The target is a HIRAN domain-containing protein from Hymenobacter sp.

Target sequence: MIALADISDEYLFTKGAVFRKLNKEHDINANFPAHYDYMLISHPDEEETMMFINVTFGSIKAGYIASYVKADQFLYRATGEEIKRSLGTERVFYCEH

Starting minibinder: MSEEAERIREKLLKALKERYDAKIELYVQKVPDAFLVLLLLKEGGKTRIILFAIQVSEKGEKPKYIVDYASPLNEEISEEIAEFMEEVLNQ

Modelled complex:
């Protein structure tokens, strides 16, 4: 995994990209999940919009829309800047494979 | 994208489009120890979003796939689809 803070603002992410955000609440209460996972996908109805879906397995939030991300309509990609604006950079990692 | 994730996506997408009369989008991504599958079913103006996980056992002569779902919504259709995906992958 690569820290989001270390990724260029100009980097282009495509649909299917997964980001992991570590949950600091887990440090004080183990009943909270250790992390949340978000997958970047294209909005089904809006061409210039992408969205993050919660893909944290076993979470009550799994399958819910977490946020919306503005995308380049011609490239269908989101910049590192837009990802950082949506998820923040603190404790956020790109799950590269 | 891993090549295996793309093969899984293509195989599942073809099978789902043949089985369901709905507009389908499918995302498959490799993560540690699993493939995450996000399914969007658009039917009658309503979009259902369902998360699955695929685990692969490579014991024996060929890979065996186990499909599980994790959506708190749409539990009945999620279970049906997970079973179908598992059948498709293990053919």
């Amino acid at each position: 995994m690569i820290a989001l803070a270390d990724i260029s603002d100009e980097y282009l992410f495509t649909k299917g990209a997964v980001f992991r955000k570590l949950n600091k609440e887990h440090d004080i209460n183990a009943n909270f999940p250790a992390h949340y996972d978000y997958m970047l996908i294209s909005h089904p109805d809006e061409e210039e919009t992408m969205m993050f879906i919660n893909v944290t397995f076993g979470s009550i939030k799994a399958g819910y829309i977490a946020s919306y991300v503005k995308a380049d309509q011609f490239l269908y990609r989101a910049t590192g800047e837009e990802i950082k604006r949506s998820l923040g950079t603190e404790r956020v990692f790109y799950c590269e494979h | 994208m891993s090549e295996e994730a793309e093969r899984i996506r293509e195989k599942l997408l073809k099978a789902l489009k043949e089985r369901y009369d709905a507009k389908i989008e499918l995302y498959v991504q490799k993560v540690p120890d699993a493939f995450l599958v996000l399914l969007l079913l658009k039917e009658g103006g309503k979009t259902r979003i369902i998360l699955f996980a695929i685990q692969v056992s490579e014991k024996g002569e060929k890979p065996k796939y186990i499909v599980d779902y994790a959506s708190p919504l749409n539990e009945e259709i999620s279970e049906e689809i997970a079973e179908f995906m598992e059948e498709v992958l293990n053919q």

All structures and outcomes described here are computational predictions, plausible but not measured or verified by experiment.

## Mutant 1: Tyr27Trp + Ala53Ser

This mutant's affinity is estimated to be lower than that of the starting design, the current lead. Tyr27, on the binder's first strand, lies against target Lys15, Met39 and Ile41 and hydrogen-bonds to the Ser42 backbone, while binder Ala53 touches target Phe57. The mutant has no reliable placement. Tryptophan is bulkier and lacks the hydroxyl, and serine brings polarity to an aromatic contact, so either could be responsible.

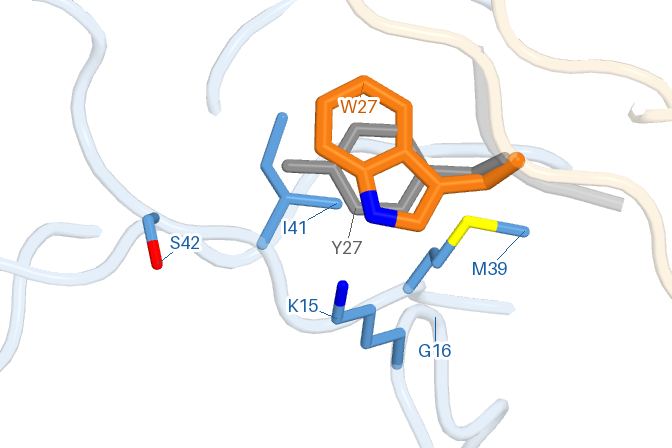
Tyr27Trp beside target Lys15, Met39, Ile41 and Ser42, with the old side chain gray, the new one orange and target residues blue. The close-ups each come from a single predicted structure, whose polar contacts are dashed; the text goes by what most predictions agree on, which may be fewer bonds.

## Mutant 2: Tyr27Glu + Glu58Lys

With these mutations, the modelled complex appears far less stable than the current lead's, and its geometry is uncertain. Binder Glu58, in a loop, has no regular target contact, so I suspect position 27. Glutamate might pair with target Lys15, but it cannot cover Met39 and Ile41 as a ring does.

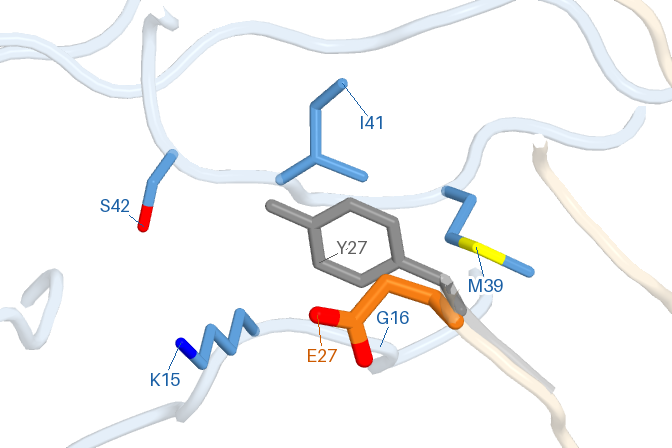
Tyr27Glu, overlaid on the lead's pose, near target Lys15, Met39 and Ile41.

## Mutant 3: Leu38Glu + Leu51Gln

This pair is predicted to impair binding severely. Leu38, on the binder's second strand, sits against target Met39, Ile41 and Ile53, and Leu51, on the third, against Val55 and Phe57. No convincing pose remains, probably because burying polar groups on this greasy surface strips them of water without offering hydrogen bonds in return.

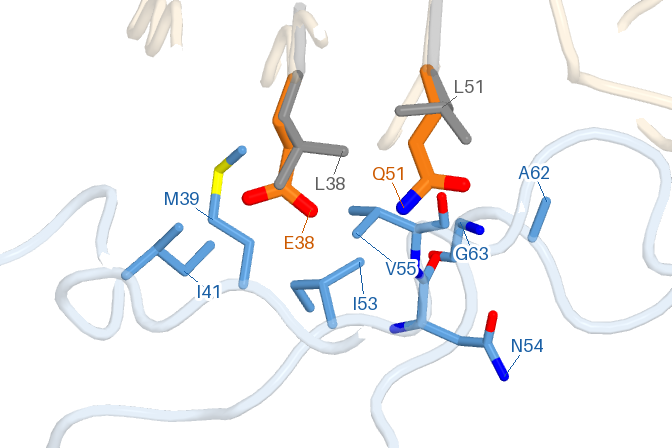
Leu38Glu + Leu51Gln, overlaid on the lead's pose, with target Met39, Ile41, Ile53 and Val55.

## Mutant 4: Leu38Glu + Tyr69Phe

Estimated affinity falls below the current lead's, again without a dependable pose. Binder Tyr69 only grazes target Phe57, and its mutation is conservative. Leu51 is intact this time, which suggests that a carboxylate facing target Met39, Ile41 and Ile53 is harmful enough.

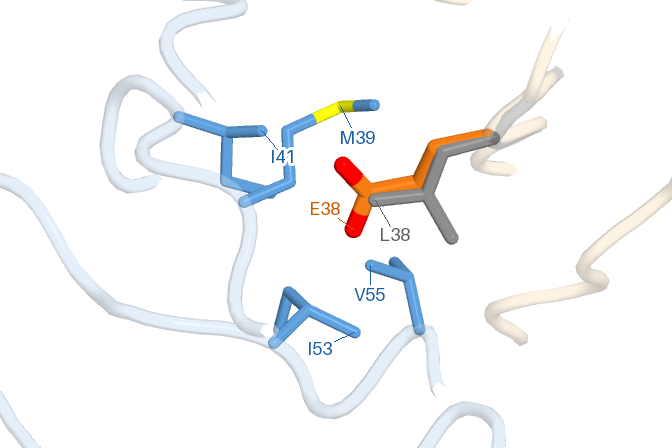
Leu38Glu, overlaid on the lead's pose, with target Met39, Ile41, Ile53 and Val55.

## Mutant 5: Leu40Tyr + Phe52Leu

The predicted complex looks less stable than the current lead's and has no well-defined arrangement. Binder Leu40 rests on target Ile41 and Pro44, where tyrosine may be too large. Binder Phe52 hardly reaches target Phe57, but shrinking it could disturb the binder's own packing.

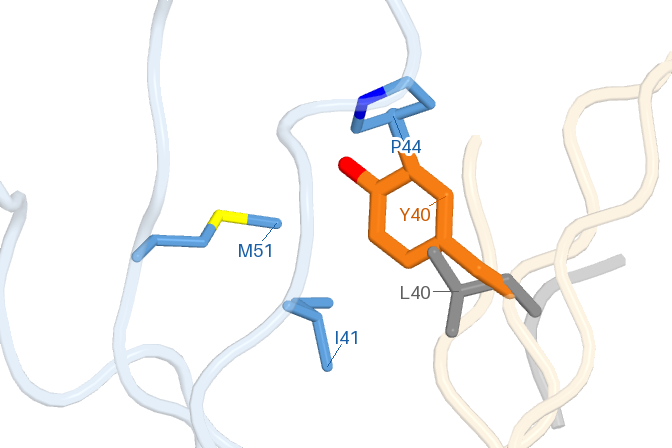
Leu40Tyr beside target Ile41, Pro44 and Met51.

## Mutant 6: Tyr27Phe + Gln29Asn

These mutations are expected to weaken binding relative to the current lead. Phenylalanine keeps the ring but drops the hydroxyl, the likely partner of the target's Ser42 backbone. Asparagine shortens binder Gln29, which reaches target Val18. With the pose unresolved, I cannot tell which loss matters more.

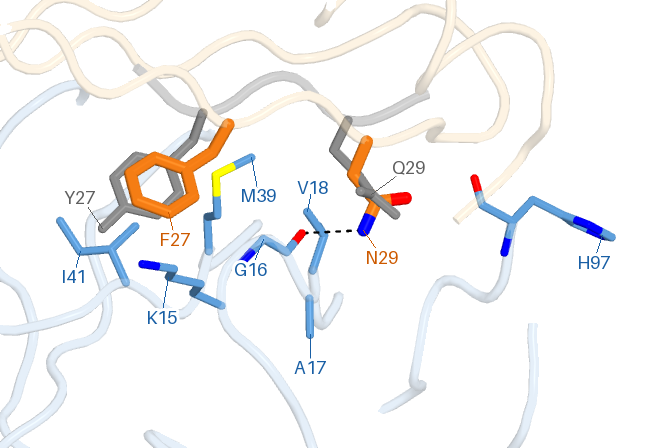
Tyr27Phe + Gln29Asn near target Lys15, Gly16, Val18, Met39 and Ile41.

## Mutant 7: Tyr27Phe + Val31Glu

Affinity is estimated to be far below the current lead's, and the binder cannot be placed reliably. Binder Val31, further along the first strand, has no consistent target contact, so the old contacts do not explain the steeper fall than in mutant 6. Glutamate there may compound the loss of the hydroxyl.

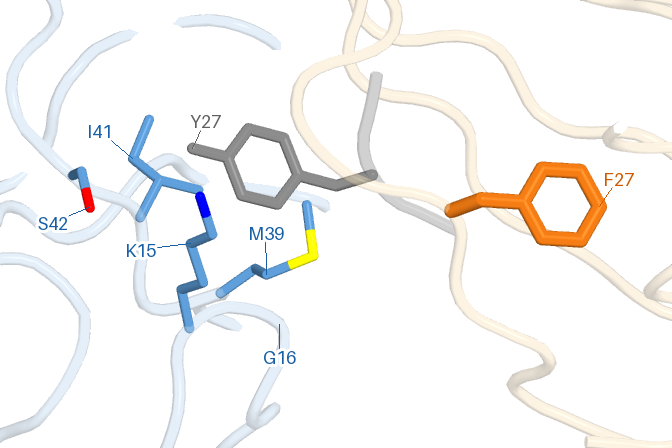
Tyr27Phe beside target Lys15, Met39, Ile41 and Ser42.

## Mutant 8: Leu51Met + Pro72Ala

Carrying this pair, the modelled complex appears more stable than the current lead's. Binder Met51 keeps leucine's contacts with target Val55 and Phe57, while Ala72, in a loop, gives up proline's steady contact with Ile60. The contacts alone do not explain the gain, though a more flexible side chain or loop might settle better. This mutant becomes the current lead.

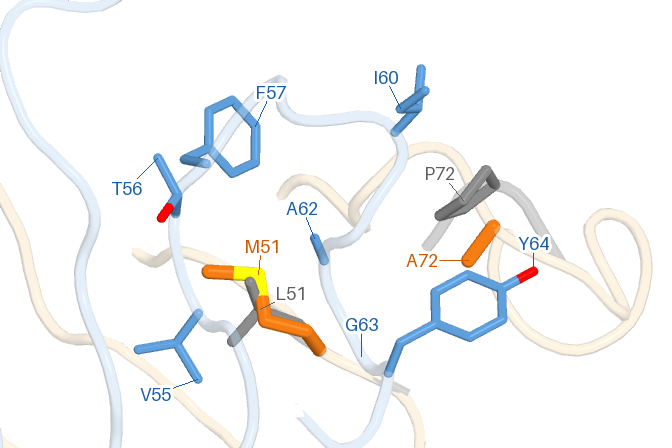
Leu51Met + Pro72Ala with target Val55, Phe57, Ile60 and Tyr64.

## Mutant 9: Gln29Arg + Ala70Phe

This combination is predicted to damage binding badly, leaving no credible pose. In the current lead, binder Gln29 hydrogen-bonds to the target's Gly16 backbone and leans on Val18, while Ala70, in a loop, brushes Phe57 and Ala62. Both replacements are much larger and may crowd the interface, and arginine also brings positive charge near target Lys15.

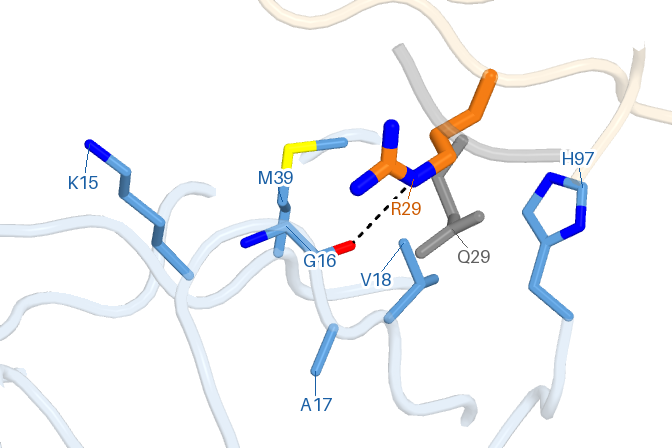
Gln29Arg near target Lys15, Gly16, Val18 and His97.

## Mutant 10: Tyr27Trp + Val31Phe

The estimated affinity is much lower than the current lead's. Binder Trp27 still lies against target Lys15, Met39 and Ile41, but position 31 trades Val18, which valine touches in the current lead, for Phe57. The binder shifts, separating its Leu40 from target Ile41 and its Asp68 from Phe57. The two enlarged side chains together seem to fit only at the expense of packing elsewhere.

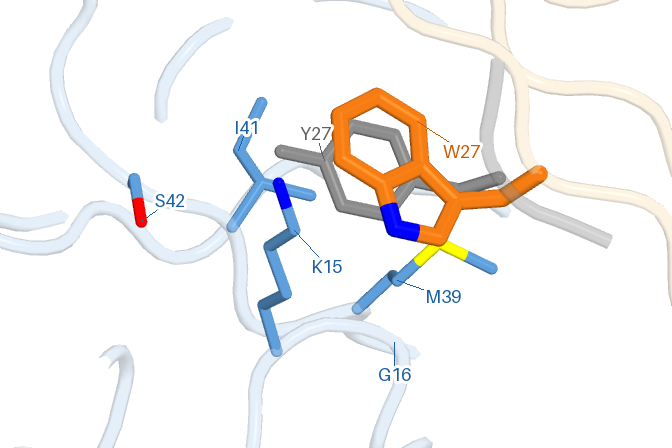
Tyr27Trp with target Lys15, Met39, Ile41 and Ser42.

## Mutant 11: Leu38Met + Ile49Leu

The computed complex appears far less stable than the current lead's, with no trustworthy pose. Binder Leu38 contacts target Met39, Ile53 and Val55, and Ile49, on the neighboring strand, also meets Ile53. Both replacements are hydrophobic, so shape probably matters here. Leucine also lacks isoleucine's beta branch, which favors a strand.

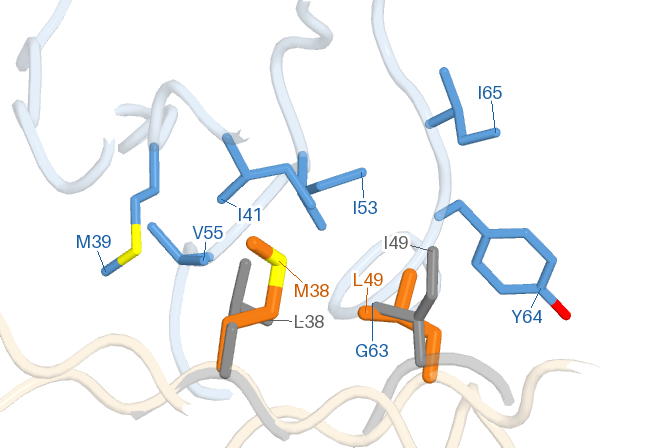
Leu38Met + Ile49Leu, overlaid on the lead's pose, around target Met39, Ile41, Ile53 and Val55.

## Mutant 12: Val31Trp + Leu36Ile

These mutations are predicted to improve binding over the current lead. Binder Trp31 keeps target Val18 and extends to Phe57 and Cys95. On the second strand, Ile36 retains Val55 and exchanges the charged Asp37 for Met39 and Phe57, better partners for an aliphatic group. Binder Gln29 picks up target His97 and Ala34 picks up Phe57, although Asp68 loses Phe57. Broader hydrophobic burial plausibly explains the gain, and both mutations pass into the current lead.

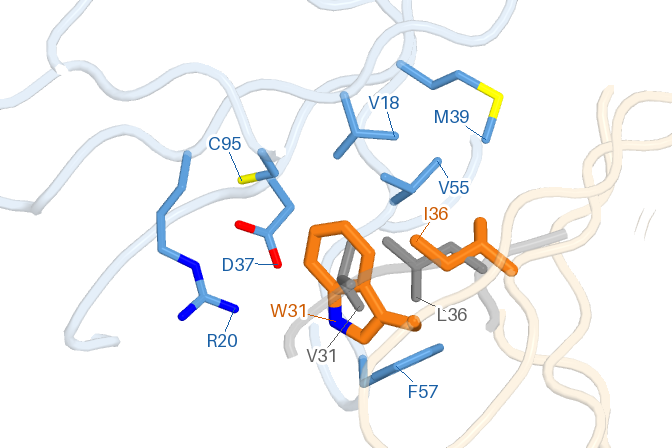
Val31Trp + Leu36Ile among target Val18, Met39, Val55, Phe57 and Cys95.

## Mutant 13: Leu38Phe + Lys42Tyr

Affinity is estimated to drop far below the current lead's, and the pose becomes uncertain. Phenylalanine may overfill the space binder Leu38 occupies against target Met39, Ile53 and Val55. Tyrosine, meanwhile, cannot reproduce the salt bridge from binder Lys42 to target Asp45.

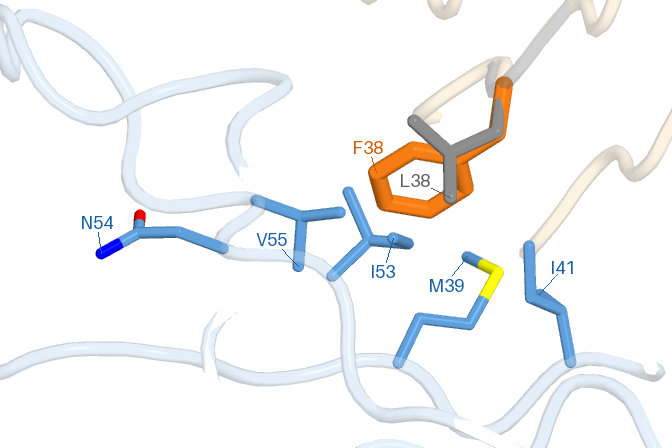
Leu38Phe, overlaid on the lead's pose, with target Met39, Ile41, Ile53 and Val55.

## Mutant 14: Lys42Gln + Met51Val

With this pair, the modelled complex appears more stable than the current lead's. Binder Gln42 replaces the salt bridge with a hydrogen bond to target Asp45 and also lies against Pro44, so a charge is evidently dispensable. The smaller, strand-favoring Val51 keeps Val55 but releases Phe57.

Elsewhere, binder Lys23 gains a hydrogen bond to the target's Pro44 backbone, Leu38 reaches Ile41 and Ala70 meets Phe57. Binder Trp31 and Ala34 lose Phe57, and Gln29 loses His97. The binder may be seating better toward the Pro44 loop, though neither mutation can take sole credit. This becomes the current lead.

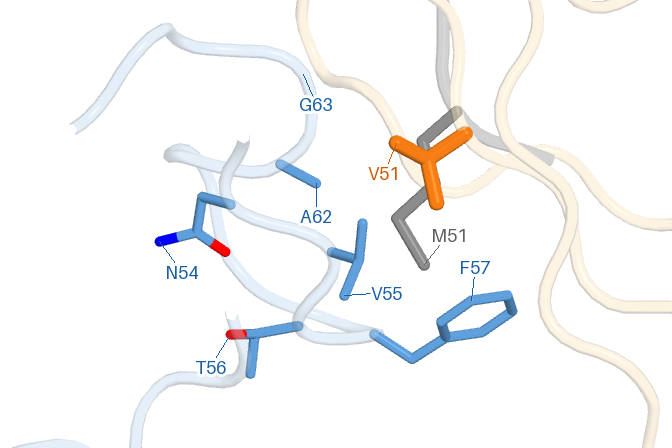
Met51Val near target Val55, Phe57 and Ala62.

## Mutant 15: Ile36Gly + Ser71Asn

This change is expected to weaken binding sharply against the current lead, and no firm pose emerges. Glycine removes the binder side chain covering target Met39 and Val55 and probably loosens the strand. Binder Ser71, in a loop, only skims target Ala62 and Gly63, making it the less likely cause.

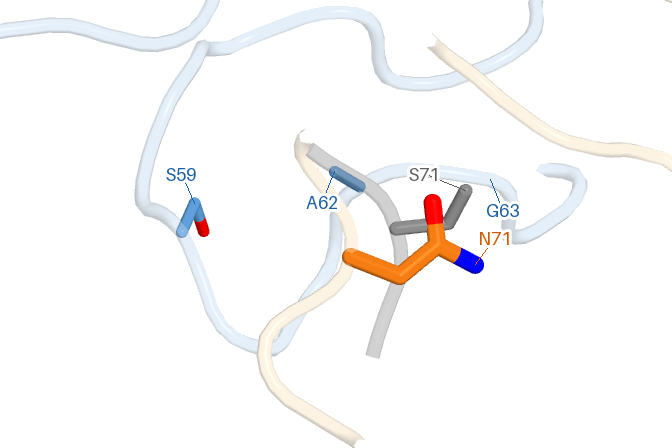
Ser71Asn beside target Ser59, Ala62 and Gly63.

## Mutant 16: Val51Met + Tyr69Pro

The estimated affinity is lower than the current lead's. Binder Met51 adds target Phe57 and Ala62 to Val55, while binder Leu38, Leu40 and Asn74 gain Val55, Ile41 and Tyr64, respectively. However, binder Lys23 and Gln42 lose their hold on target Pro44, and Ile49 leaves Gly63. Position 69 has no stable target contact before or after, but proline lacks a backbone NH and could distort the fourth strand. Methionine served in earlier leads, so I would not blame it alone.

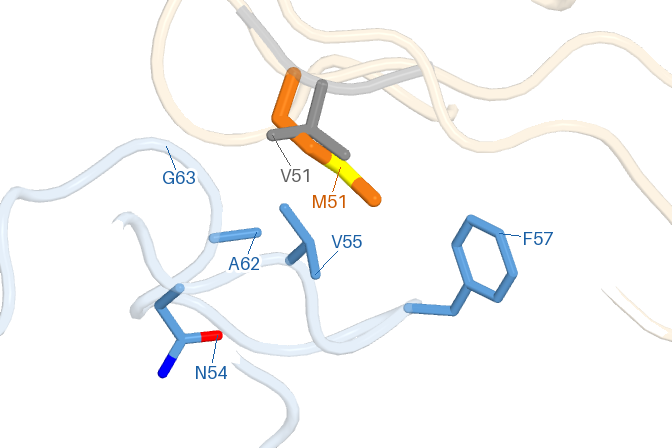
Val51Met with target Val55, Phe57 and Ala62.

## What the target wants

The best design is mutant 14, predicted to bind far better than the start, with a confidently modelled interface. It carries Val31Trp + Leu36Ile + Lys42Gln + Leu51Val + Pro72Ala.

Final sequence: MSEEAERIREKLLKALKERYDAKIELYVQKWPDAFIVLLLLQEGGKTRIIVFAIQVSEKGEKPKYIVDYASALNEEISEEIAEFMEEVLNQ

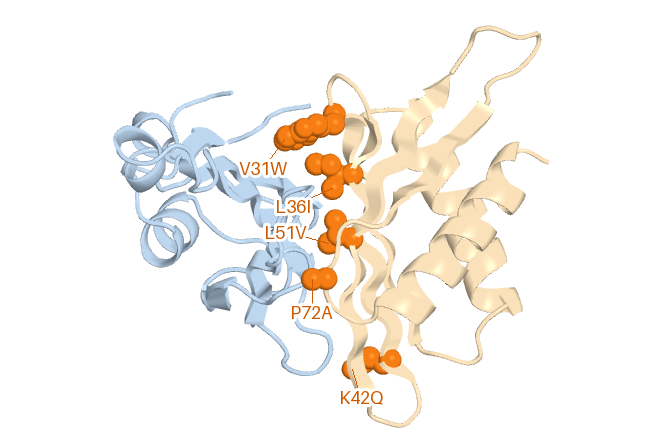
The final complex, with the target pale blue, the binder pale orange and side chains that differ from the start as orange spheres.

The predictions favor a binder sheet with closely fitted aliphatic side chains at its center. Binder Ile36, Leu38, Leu40, Ile49 and Val51 cover target Met39, Ile41, Pro44, Ile53 and Val55. Beside them, the small Ala53 and Ala70 accommodate target Phe57, while Ala72 and Leu73 meet Ile60 and Tyr64 in the final model.

On the first strand, the models favor tyrosine at 27, which combines packing with a hydrogen bond to the target's Ser42 backbone, and glutamine at 29, which bonds to the Gly16 backbone. Position 31 has room for tryptophan against target Val18, Cys95 and His97. At the other edge, binder Lys23 and Gln42 supply hydrogen bonds to the target's Pro44 backbone and Asp45.

Because every mutant changes a pair of residues, the warnings are inferences. The predictions argue against replacing Tyr27 or Leu38, even conservatively, and against polar groups on the hydrophobic center, extra bulk at 29, 40 or 70, and glycine or proline within the binder's strands.